# Fitting a helical minibinder to an SRPBCC family protein

An arginine projects from a loop of the target, an SRPBCC family protein, beside a patch rich in hydrophobic side chains. A 67-residue helical minibinder is modelled across this surface. All structures and binding effects here are computed, so experiments might disagree.

Target sequence: MQVAENFVTSAEPAIVWKVLADVERWHEWTPTVLEIKPLGNSGMVVGARYRVVQPRLRPAVYQVTECVPDRRFTWVQRFPGAAMVADHRITQREASTEVELSFSSSGLLGNIVGKVFSRLITNYVRTEARSLKHRCESGI

Starting binder: SIDDIIEKLRDKFGDSFAIIKDALSSDDYDDLDEEEKEEIKELLEKLIAEFEEELEELKKELEELEQ

This is the structural model for those sequences.
């Protein structure tokens, strides 16, 4: 299963990055997140682990697997038979910034979970994209 | 050791079972159409076969401990 949402904004890549990378504050701007807490050292770096709580979903632990400041980060939830990958990409265009949020699932158990919750996850990714755009453009 | 077998049971099956139970008990599952539910059934059958393979391996390990 795979879901992606894009938007374009006048906000600079560094502004978008500040909002995205500060994962502990996501609950302030998206209703799809109740809480994100580090399971060790905080910060947006490869290897960082976070416990993510969202409405109607089991709490999940995501580990950062890729981080390029101002451009993207990826984090992954893994368990036997599954990988759930969330990717956050920022691309500078001539007069604007393009942002893509995506989620994918793999493995037998991951595909089962992804198929069951596909509508919910699609709505969450869409809501996160809209909320992120609003937060970035509100000047905070 | 028997502690190793217990840890493998917890690691392989415990979380996976809880996740499967939660997904299949959800309203999100109930609202799927018949084609979607059939696809999930096929995936579950494959997953059960993998669990059966792992369980057989653990049974052999347990037999070795019961000398």
């Amino acid at each position: 299963m795979q879901v992606a949402e894009n938007f374009v904004t006048s906000a600079e890549p560094a502004i978008v990055w500040k909002v995205l990378a500060d994962v502990e504050r996501w609950h302030e701007w998206t209703p799809t997140v109740l809480e994100i807490k580090p399971l060790g050292n905080s910060g947006m770096v490869v290897g960082a682990r976070y416990r993510v709580v969202q409405p109607r979903l089991r709490p999940a632990v995501y580990q950062v697997t890729e981080c390029v400041p101002d451009r993207r980060f990826t984090w992954v939830q893994r368990f036997p038979g599954a990988a759930m990958v969330a990717d956050h990409r920022i691309t500078q265009r001539e007069a604007s910034t393009e942002v893509e949020l995506s989620f994918s699932s793999s493995g037998l158990l991951g595909n089962i979970v992804g198929k069951v919750f596909s509508r919910l996850i699609t709505n969450y990714v869409r809501t996160e994209a809209r909320s992120l755009k609003h937060r970035c453009e509100s000047g905070i | 050791s028997i502690d190793d077998i217990i840890e493998k049971l917890r690691d392989k099956f415990g979380d996976s079972f809880a996740i499967i139970k939660d997904a299949l008990s959800s309203d999100d599952y109930d609202d799927l159409d018949e084609e979607e539910k059939e696809e999930i059934k096929e995936l579950l059958e494959k997953l059960i076969a993998e669990f059966e393979e792992e369980l057989e391996e653990l049974k052999k390990e347990l037999e070795e401990l019961e000398q």

Substitutions are always in the binder, and the contact partners named are always in the target. Each trial is compared with the template, the best design so far, which stays unless a variant improves on it.

## Trial 1

Problem: D28 in helix 2 forms a salt bridge with target R56 and touches V116 and F117. L43 in helix 3 meets N111, I112 and K115. Is D28S+L43F predicted to bind more tightly or more loosely?

Solution: More loosely. S28 keeps the hydrophobic contacts but lacks the charge for a salt bridge, and F43 loses K115. Either loss could contribute.

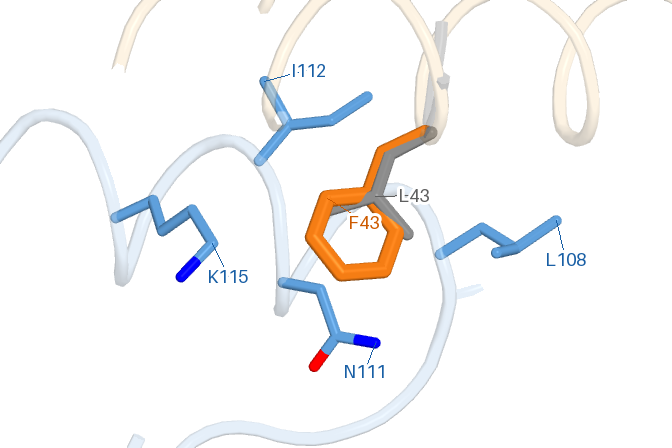
L43F beside target L108, N111, I112 and K115, with the old side chain gray, the new one orange and target residues blue. Throughout, dashed lines are the polar contacts of just the one model drawn; only those that persist from model to model count as bonds in the text.

## Trial 2

Problem: I20 in helix 1 rests on target L109, and E39 in helix 3 pairs with K115. How does I20Y+E39Q affect predicted binding?

Solution: Very negatively. The variant has no reliable placement, so its contacts are unknown. Tyrosine may crowd a hydrophobic contact, and glutamine cannot form the salt bridge.

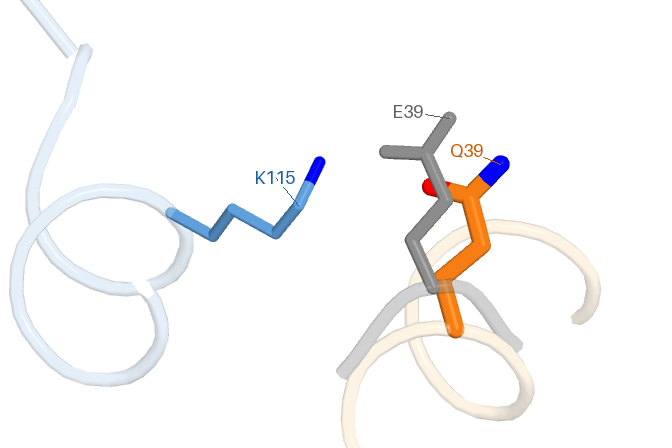
E39Q near target K115.

## Trial 3

Problem: S16 in helix 1 grazes target P80 and L109, while I40 in helix 3 lies against K115 and V116. What happens to predicted affinity with S16D+I40M?

Solution: It falls sharply, and the binding arrangement becomes uncertain. A charge beside nonpolar residues is plausibly costly, though methionine could also disturb packing.

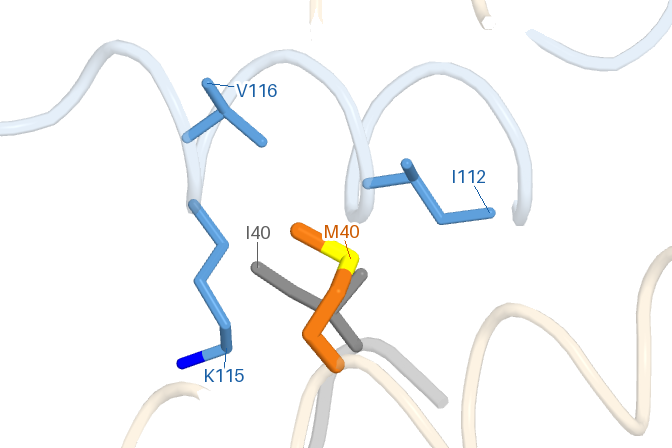
I40M beside target I112, K115 and V116.

## Trial 4

Problem: D15 in helix 1 has no lasting target contact, and E50 in helix 3 touches L108. Is D15Y+E50Q a tighter or a looser binder in the model?

Solution: Much tighter, and it becomes the template. Y15 packs against target R58 and F79 and hydrogen-bonds to Q77 and the P59 backbone. Q50 still touches L108. Binder A18 replaces D22 against R58, L32 reaches V116, and F51 reaches P80. The ring's new contact surface is the likeliest cause, although neither substitution is tried alone.

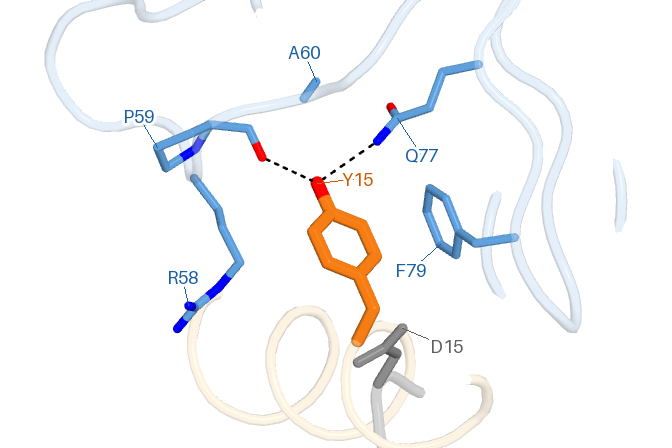
D15Y among target R58, P59, A60, Q77 and F79.

## Trial 5

Problem: S16 now hydrogen-bonds to the backbone of target P80, and A18 in helix 1 touches R58. How is predicted binding affected by S16A+A18G?

Solution: Hardly at all. A16 packs against P80, G18 makes a backbone hydrogen bond to R58, and binder I40 loses V116. The serine's hydrogen bond appears replaceable.

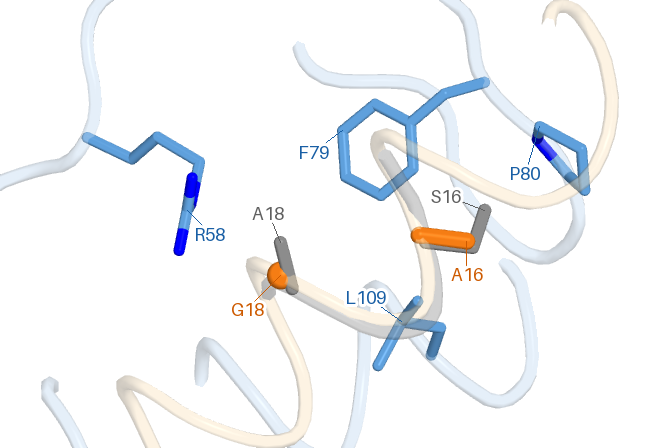
S16A+A18G near target R58, F79, P80 and L109.

## Trial 6

Problem: S16 bonds to the target P80 backbone, and L44 in helix 3 touches I112. How does predicted affinity change with S16F+L44V?

Solution: It drops steeply. F16 meets P80 and L109, and V44 keeps I112, but binder Y15 loses R58 and both hydrogen bonds. New contacts elsewhere, including a salt bridge from binder E36 to R119, do not compensate. The bulky ring may displace helix 1.

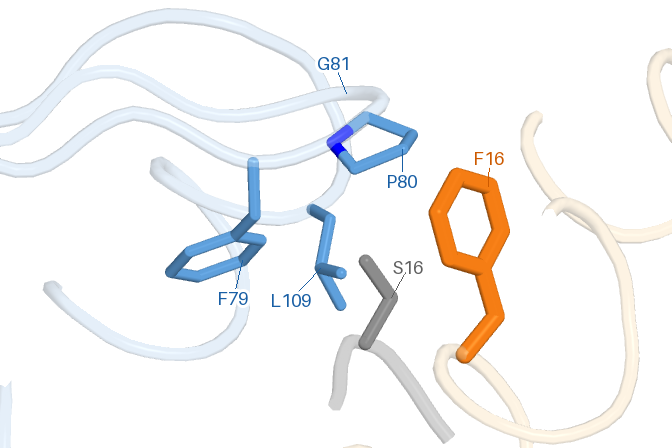
S16F beside target F79, P80, G81 and L109.

## Trial 7

Problem: K12 in helix 1 lies against target P80, and L44 against I112. Is K12L+L44M expected to bind more tightly or more loosely?

Solution: Neither; it roughly matches the template. L12 only brushes P80, while M44 keeps I112. Flexible, nonpolar methionine seems an adequate stand-in for leucine here.

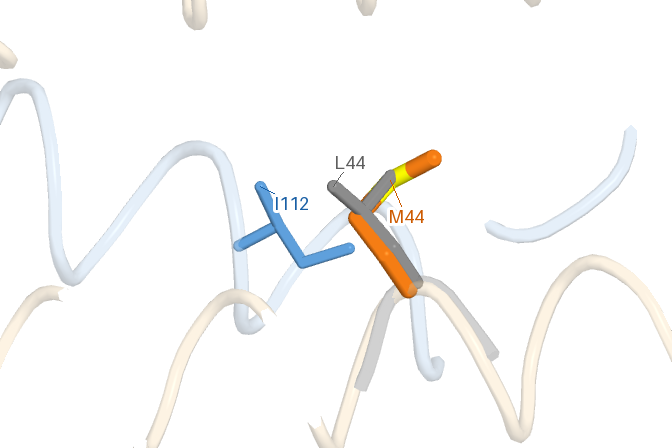
L44M against target I112.

## Trial 8

Problem: K12 packs against target P80, and S16 bonds to that residue's backbone. What does K12D+S16A do to modelled binding?

Solution: It improves it, and this variant becomes the template. D12 and A16 both pack against P80. Alanine suits a helix and a nonpolar neighbor, but S16A brought no gain alongside A18G. That hints at a role for K12D, which the contacts do not explain.

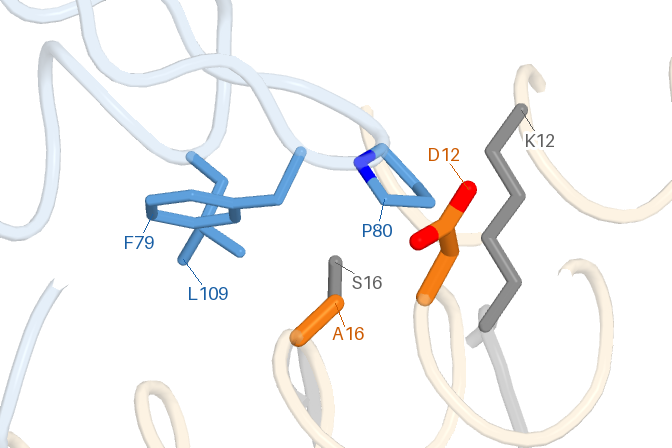
K12D+S16A near target F79, P80 and L109.

## Trial 9

Problem: In helix 1, F13 touches target P80, and I19 meets R58, F79 and L109. What change in predicted affinity follows F13Y+I19V?

Solution: It holds steady. Y13 keeps P80, and the shorter V19 loses R58 but retains F79 and L109. Those hydrophobic contacts are apparently enough.

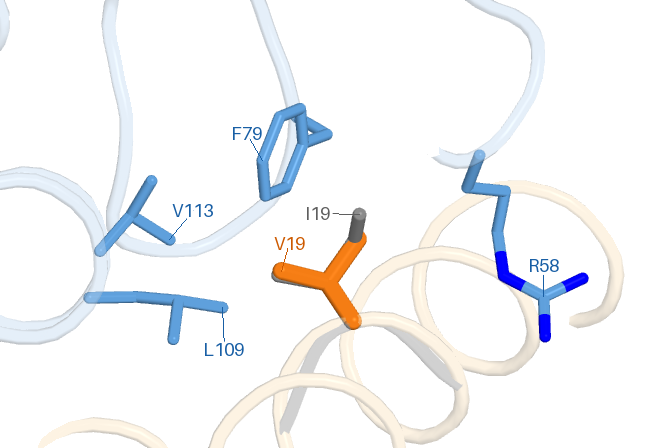
I19V near target R58, F79, L109 and V113.

## Trial 10

Problem: F13 rests on target P80, and A18 on R58. Does F13Y+A18G tighten or loosen predicted binding?

Solution: Neither. Y13 preserves an aromatic ring against the proline, and G18 again bonds to R58 through its backbone, perhaps offsetting the lost methyl group.

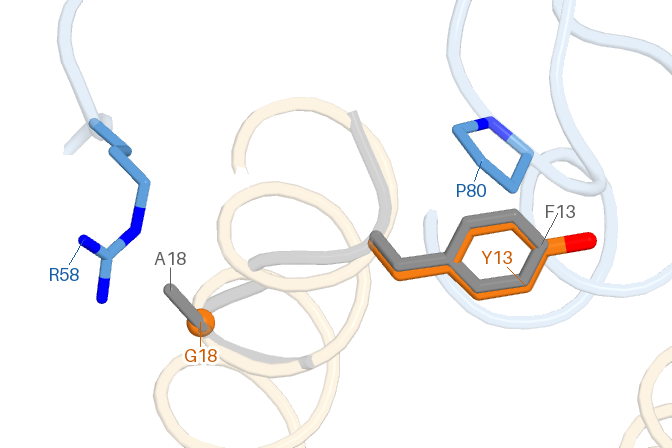
F13Y+A18G beside target R58 and P80.

## Trial 11

Problem: E38 and E45 in helix 3 have no persistent target partners. How is computed binding affected by E38A+E45K?

Solution: It is essentially unaffected. Neither new residue engages the target, so charge at these positions seems to matter little.

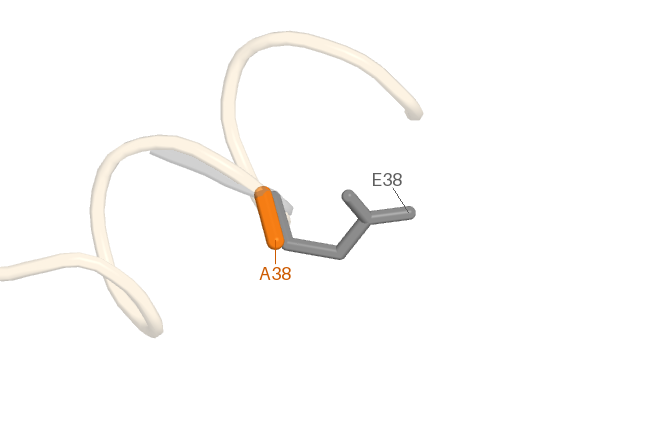
E38A, with no target residue close enough to draw.

## Trial 12

Problem: F13 touches target P80. Y15 packs against R58, Q77 and F79 and hydrogen-bonds to Q77 and the P59 backbone. What happens to predicted affinity with F13Y+Y15F?

Solution: It stays about level. Y13 keeps P80. F15 gives up Q77 and both hydrogen bonds but still lies against R58 and F79, suggesting that the ring matters more than its hydroxyl.

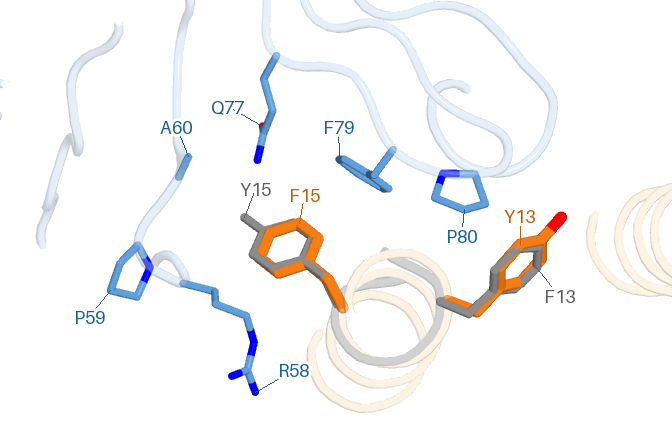
F13Y+Y15F among target R58, P59, Q77, F79 and P80.

## Trial 13

Problem: F13 and A16 both touch target P80. Is F13I+A16Y predicted to be a tighter or a looser binder?

Solution: Much looser. I13 loses steady contact. Y16 meets P80 and L109 and bonds to the P80 and G81 backbones, yet binder Y15 and A18 lose R58, and Y15 loses its bond to P59. As in trial 6, a ring at position 16 may push its neighbors out of place.

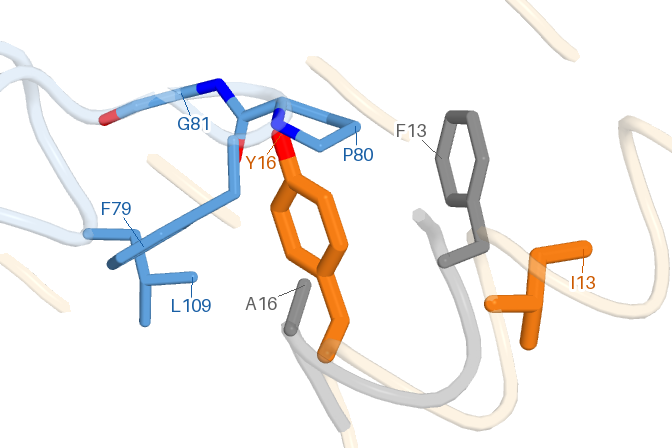
F13I+A16Y near target F79, P80, G81 and L109.

## Trial 14

Problem: Y15 engages target R58, P59, Q77 and F79, while L43 meets N111, I112 and K115. How does Y15A+L43M affect predicted binding?

Solution: It weakens greatly. A15 touches only P80, which binder D12, F13 and A16 all lose. M43 keeps the leucine's partners and adds L108, so the missing ring is the likelier cause.

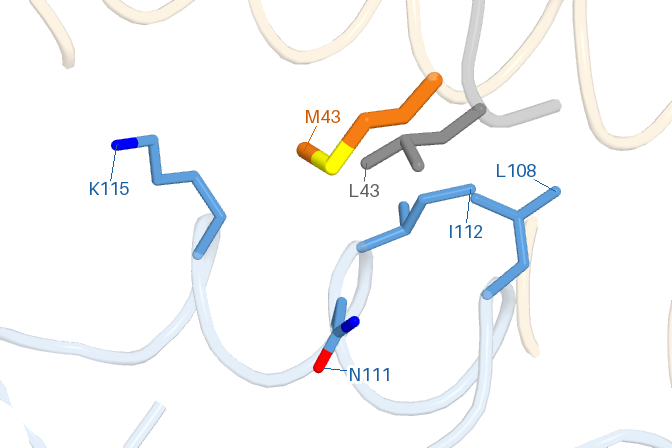
L43M beside target L108, N111, I112 and K115.

## Trial 15

Problem: D28 pairs with target R56 and touches V116 and F117, and K46 in helix 3 rests on L108. How does predicted affinity respond to D28K+K46R?

Solution: It falls. R46 keeps L108, but K28 trades V116 for L120 and brings a positive charge close to R56. Repulsion in place of attraction probably contributes.

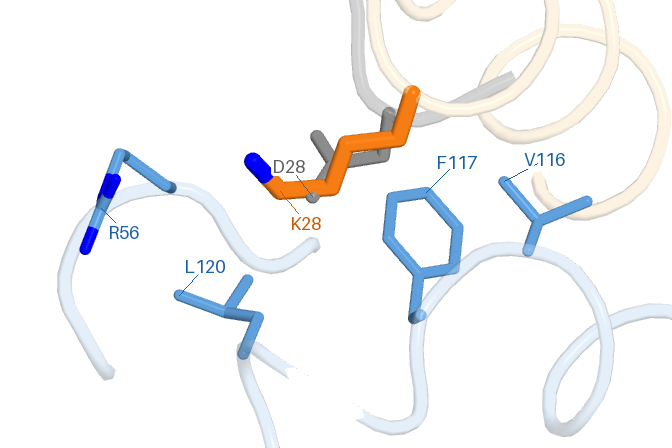
D28K near target R56, V116, F117 and L120.

## Trial 16

Problem: F13 and helix 3 residue F51 both touch target P80. Is modelled binding tighter or looser with F13Y+F51M?

Solution: Neither. Y13 stays against P80 while M51 only skims it, suggesting that the ring at position 51 adds little.

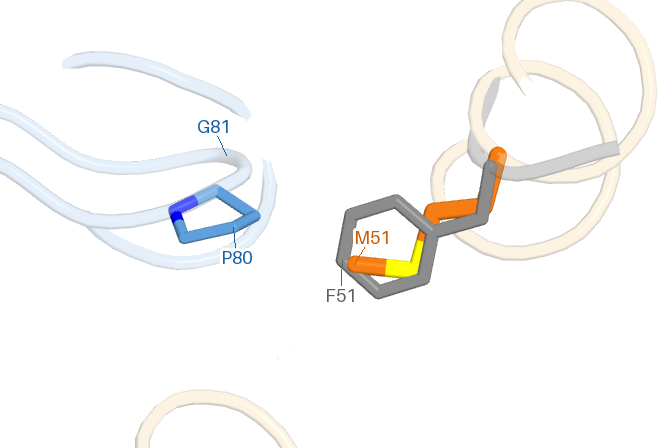
F51M near target P80 and G81.

## Trial 17

Problem: I20 rests on target L109, and D28 pairs with R56 beside V116 and F117. How is predicted binding affected by I20V+D28V?

Solution: It suffers badly. Both valines keep their partners, but the R56 salt bridge disappears, and binder Y15 loses R58 and its hydrogen bonds. Binder E36 newly pairs with R119. The lost charge, the smaller residue at position 20, or both may shift the binder.

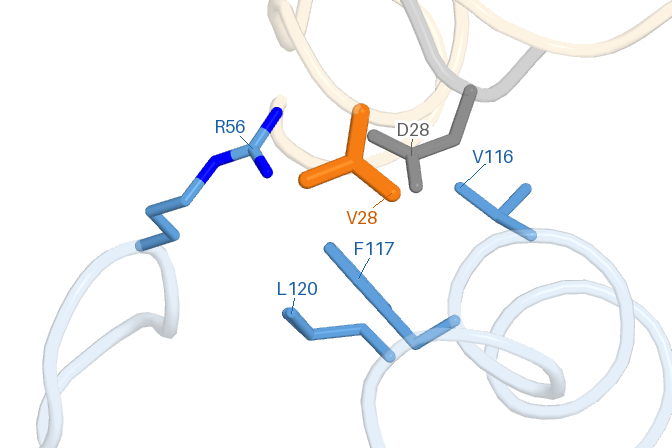
D28V beside target R56, V116, F117 and L120.

## Trial 18

Problem: A18 touches target R58, and binder loop residue L32 touches V116. What change in predicted affinity comes with A18P+L32F?

Solution: It falls markedly. F32 adds K115 and R119, but P18 scarcely reaches R58. Binder Y15 trades R58 for P80, which D12 and F13 lose. Proline lacks a backbone NH and may distort helix 1, though F32 could share responsibility.

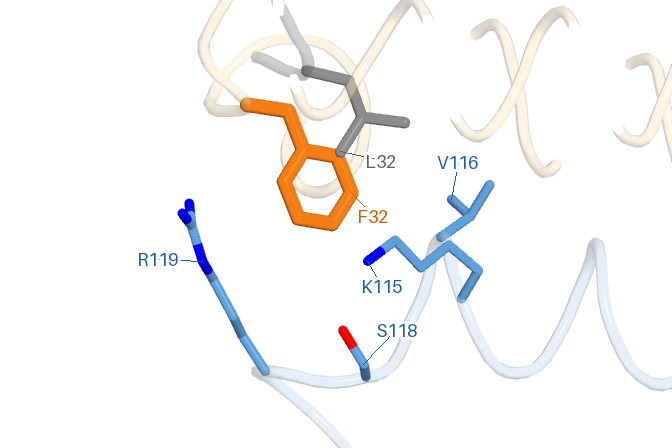
L32F near target K115, V116, S118 and R119.

## Trial 19

Problem: D28 pairs with target R56 and touches V116 and F117, while F51 touches P80. Is D28E+F51M expected to bind more tightly or more loosely?

Solution: More loosely. E28 keeps the salt bridge and packing, and M51 only skims P80. Since F51M is tolerated in trial 16, glutamate's extra length is the likelier cause, though its contacts show no defect.

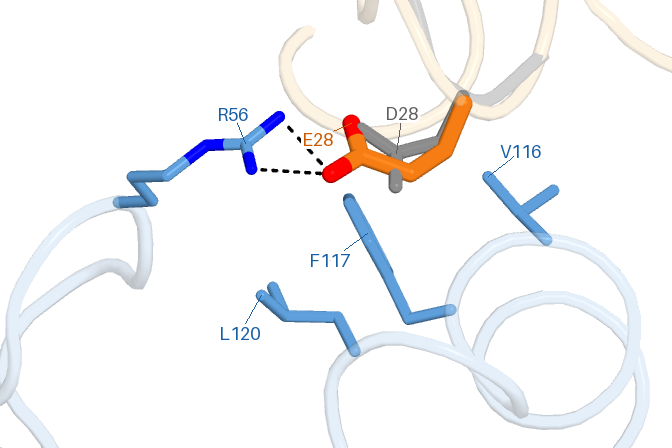
D28E beside target R56, V116, F117 and L120.

## The best design and what the target favors

The best design comes from trial 8 and carries K12D+D15Y+S16A+E50Q. Its interface is confidently modelled, and its predicted binding is far stronger than that of the starting binder.

Final binder: SIDDIIEKLRDDFGYAFAIIKDALSSDDYDDLDEEEKEEIKELLEKLIAQFEEELEELKKELEELEQ

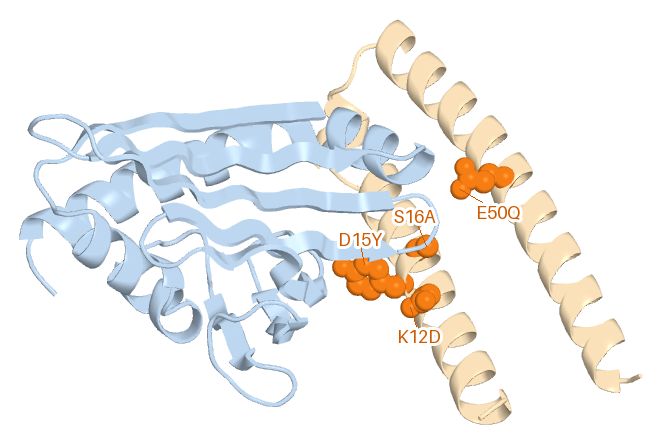
The final complex, with the target pale blue, the binder pale orange and side chains that differ from the start as orange spheres.

The predictions favor an aromatic ring, tyrosine or phenylalanine, at binder position 15 against target R58 and F79. Beside target P80, they favor a small, uncharged residue at position 16 and accept either ring at 13. The best design also has aspartate at 12, for reasons that remain unclear. At position 28, aspartate facing target R56 does best, apparently through both charge and length.

Hydrophobic binder residues 19, 20, 40, 43, 44 and 47 line the target's helical stretch from L108 to K115, with E39 pairing with K115. Valine at 19 and methionine at 44 or 51 are tolerated, as are charge changes at 38 and 45.

Because substitutions come in pairs, individual effects remain inferences. With that caution, the predictions favor keeping I20 and E39, and avoiding bulk or negative charge at 16, proline at 18, any replacement of D28, and changes that pull the ring at 15 away from target R58.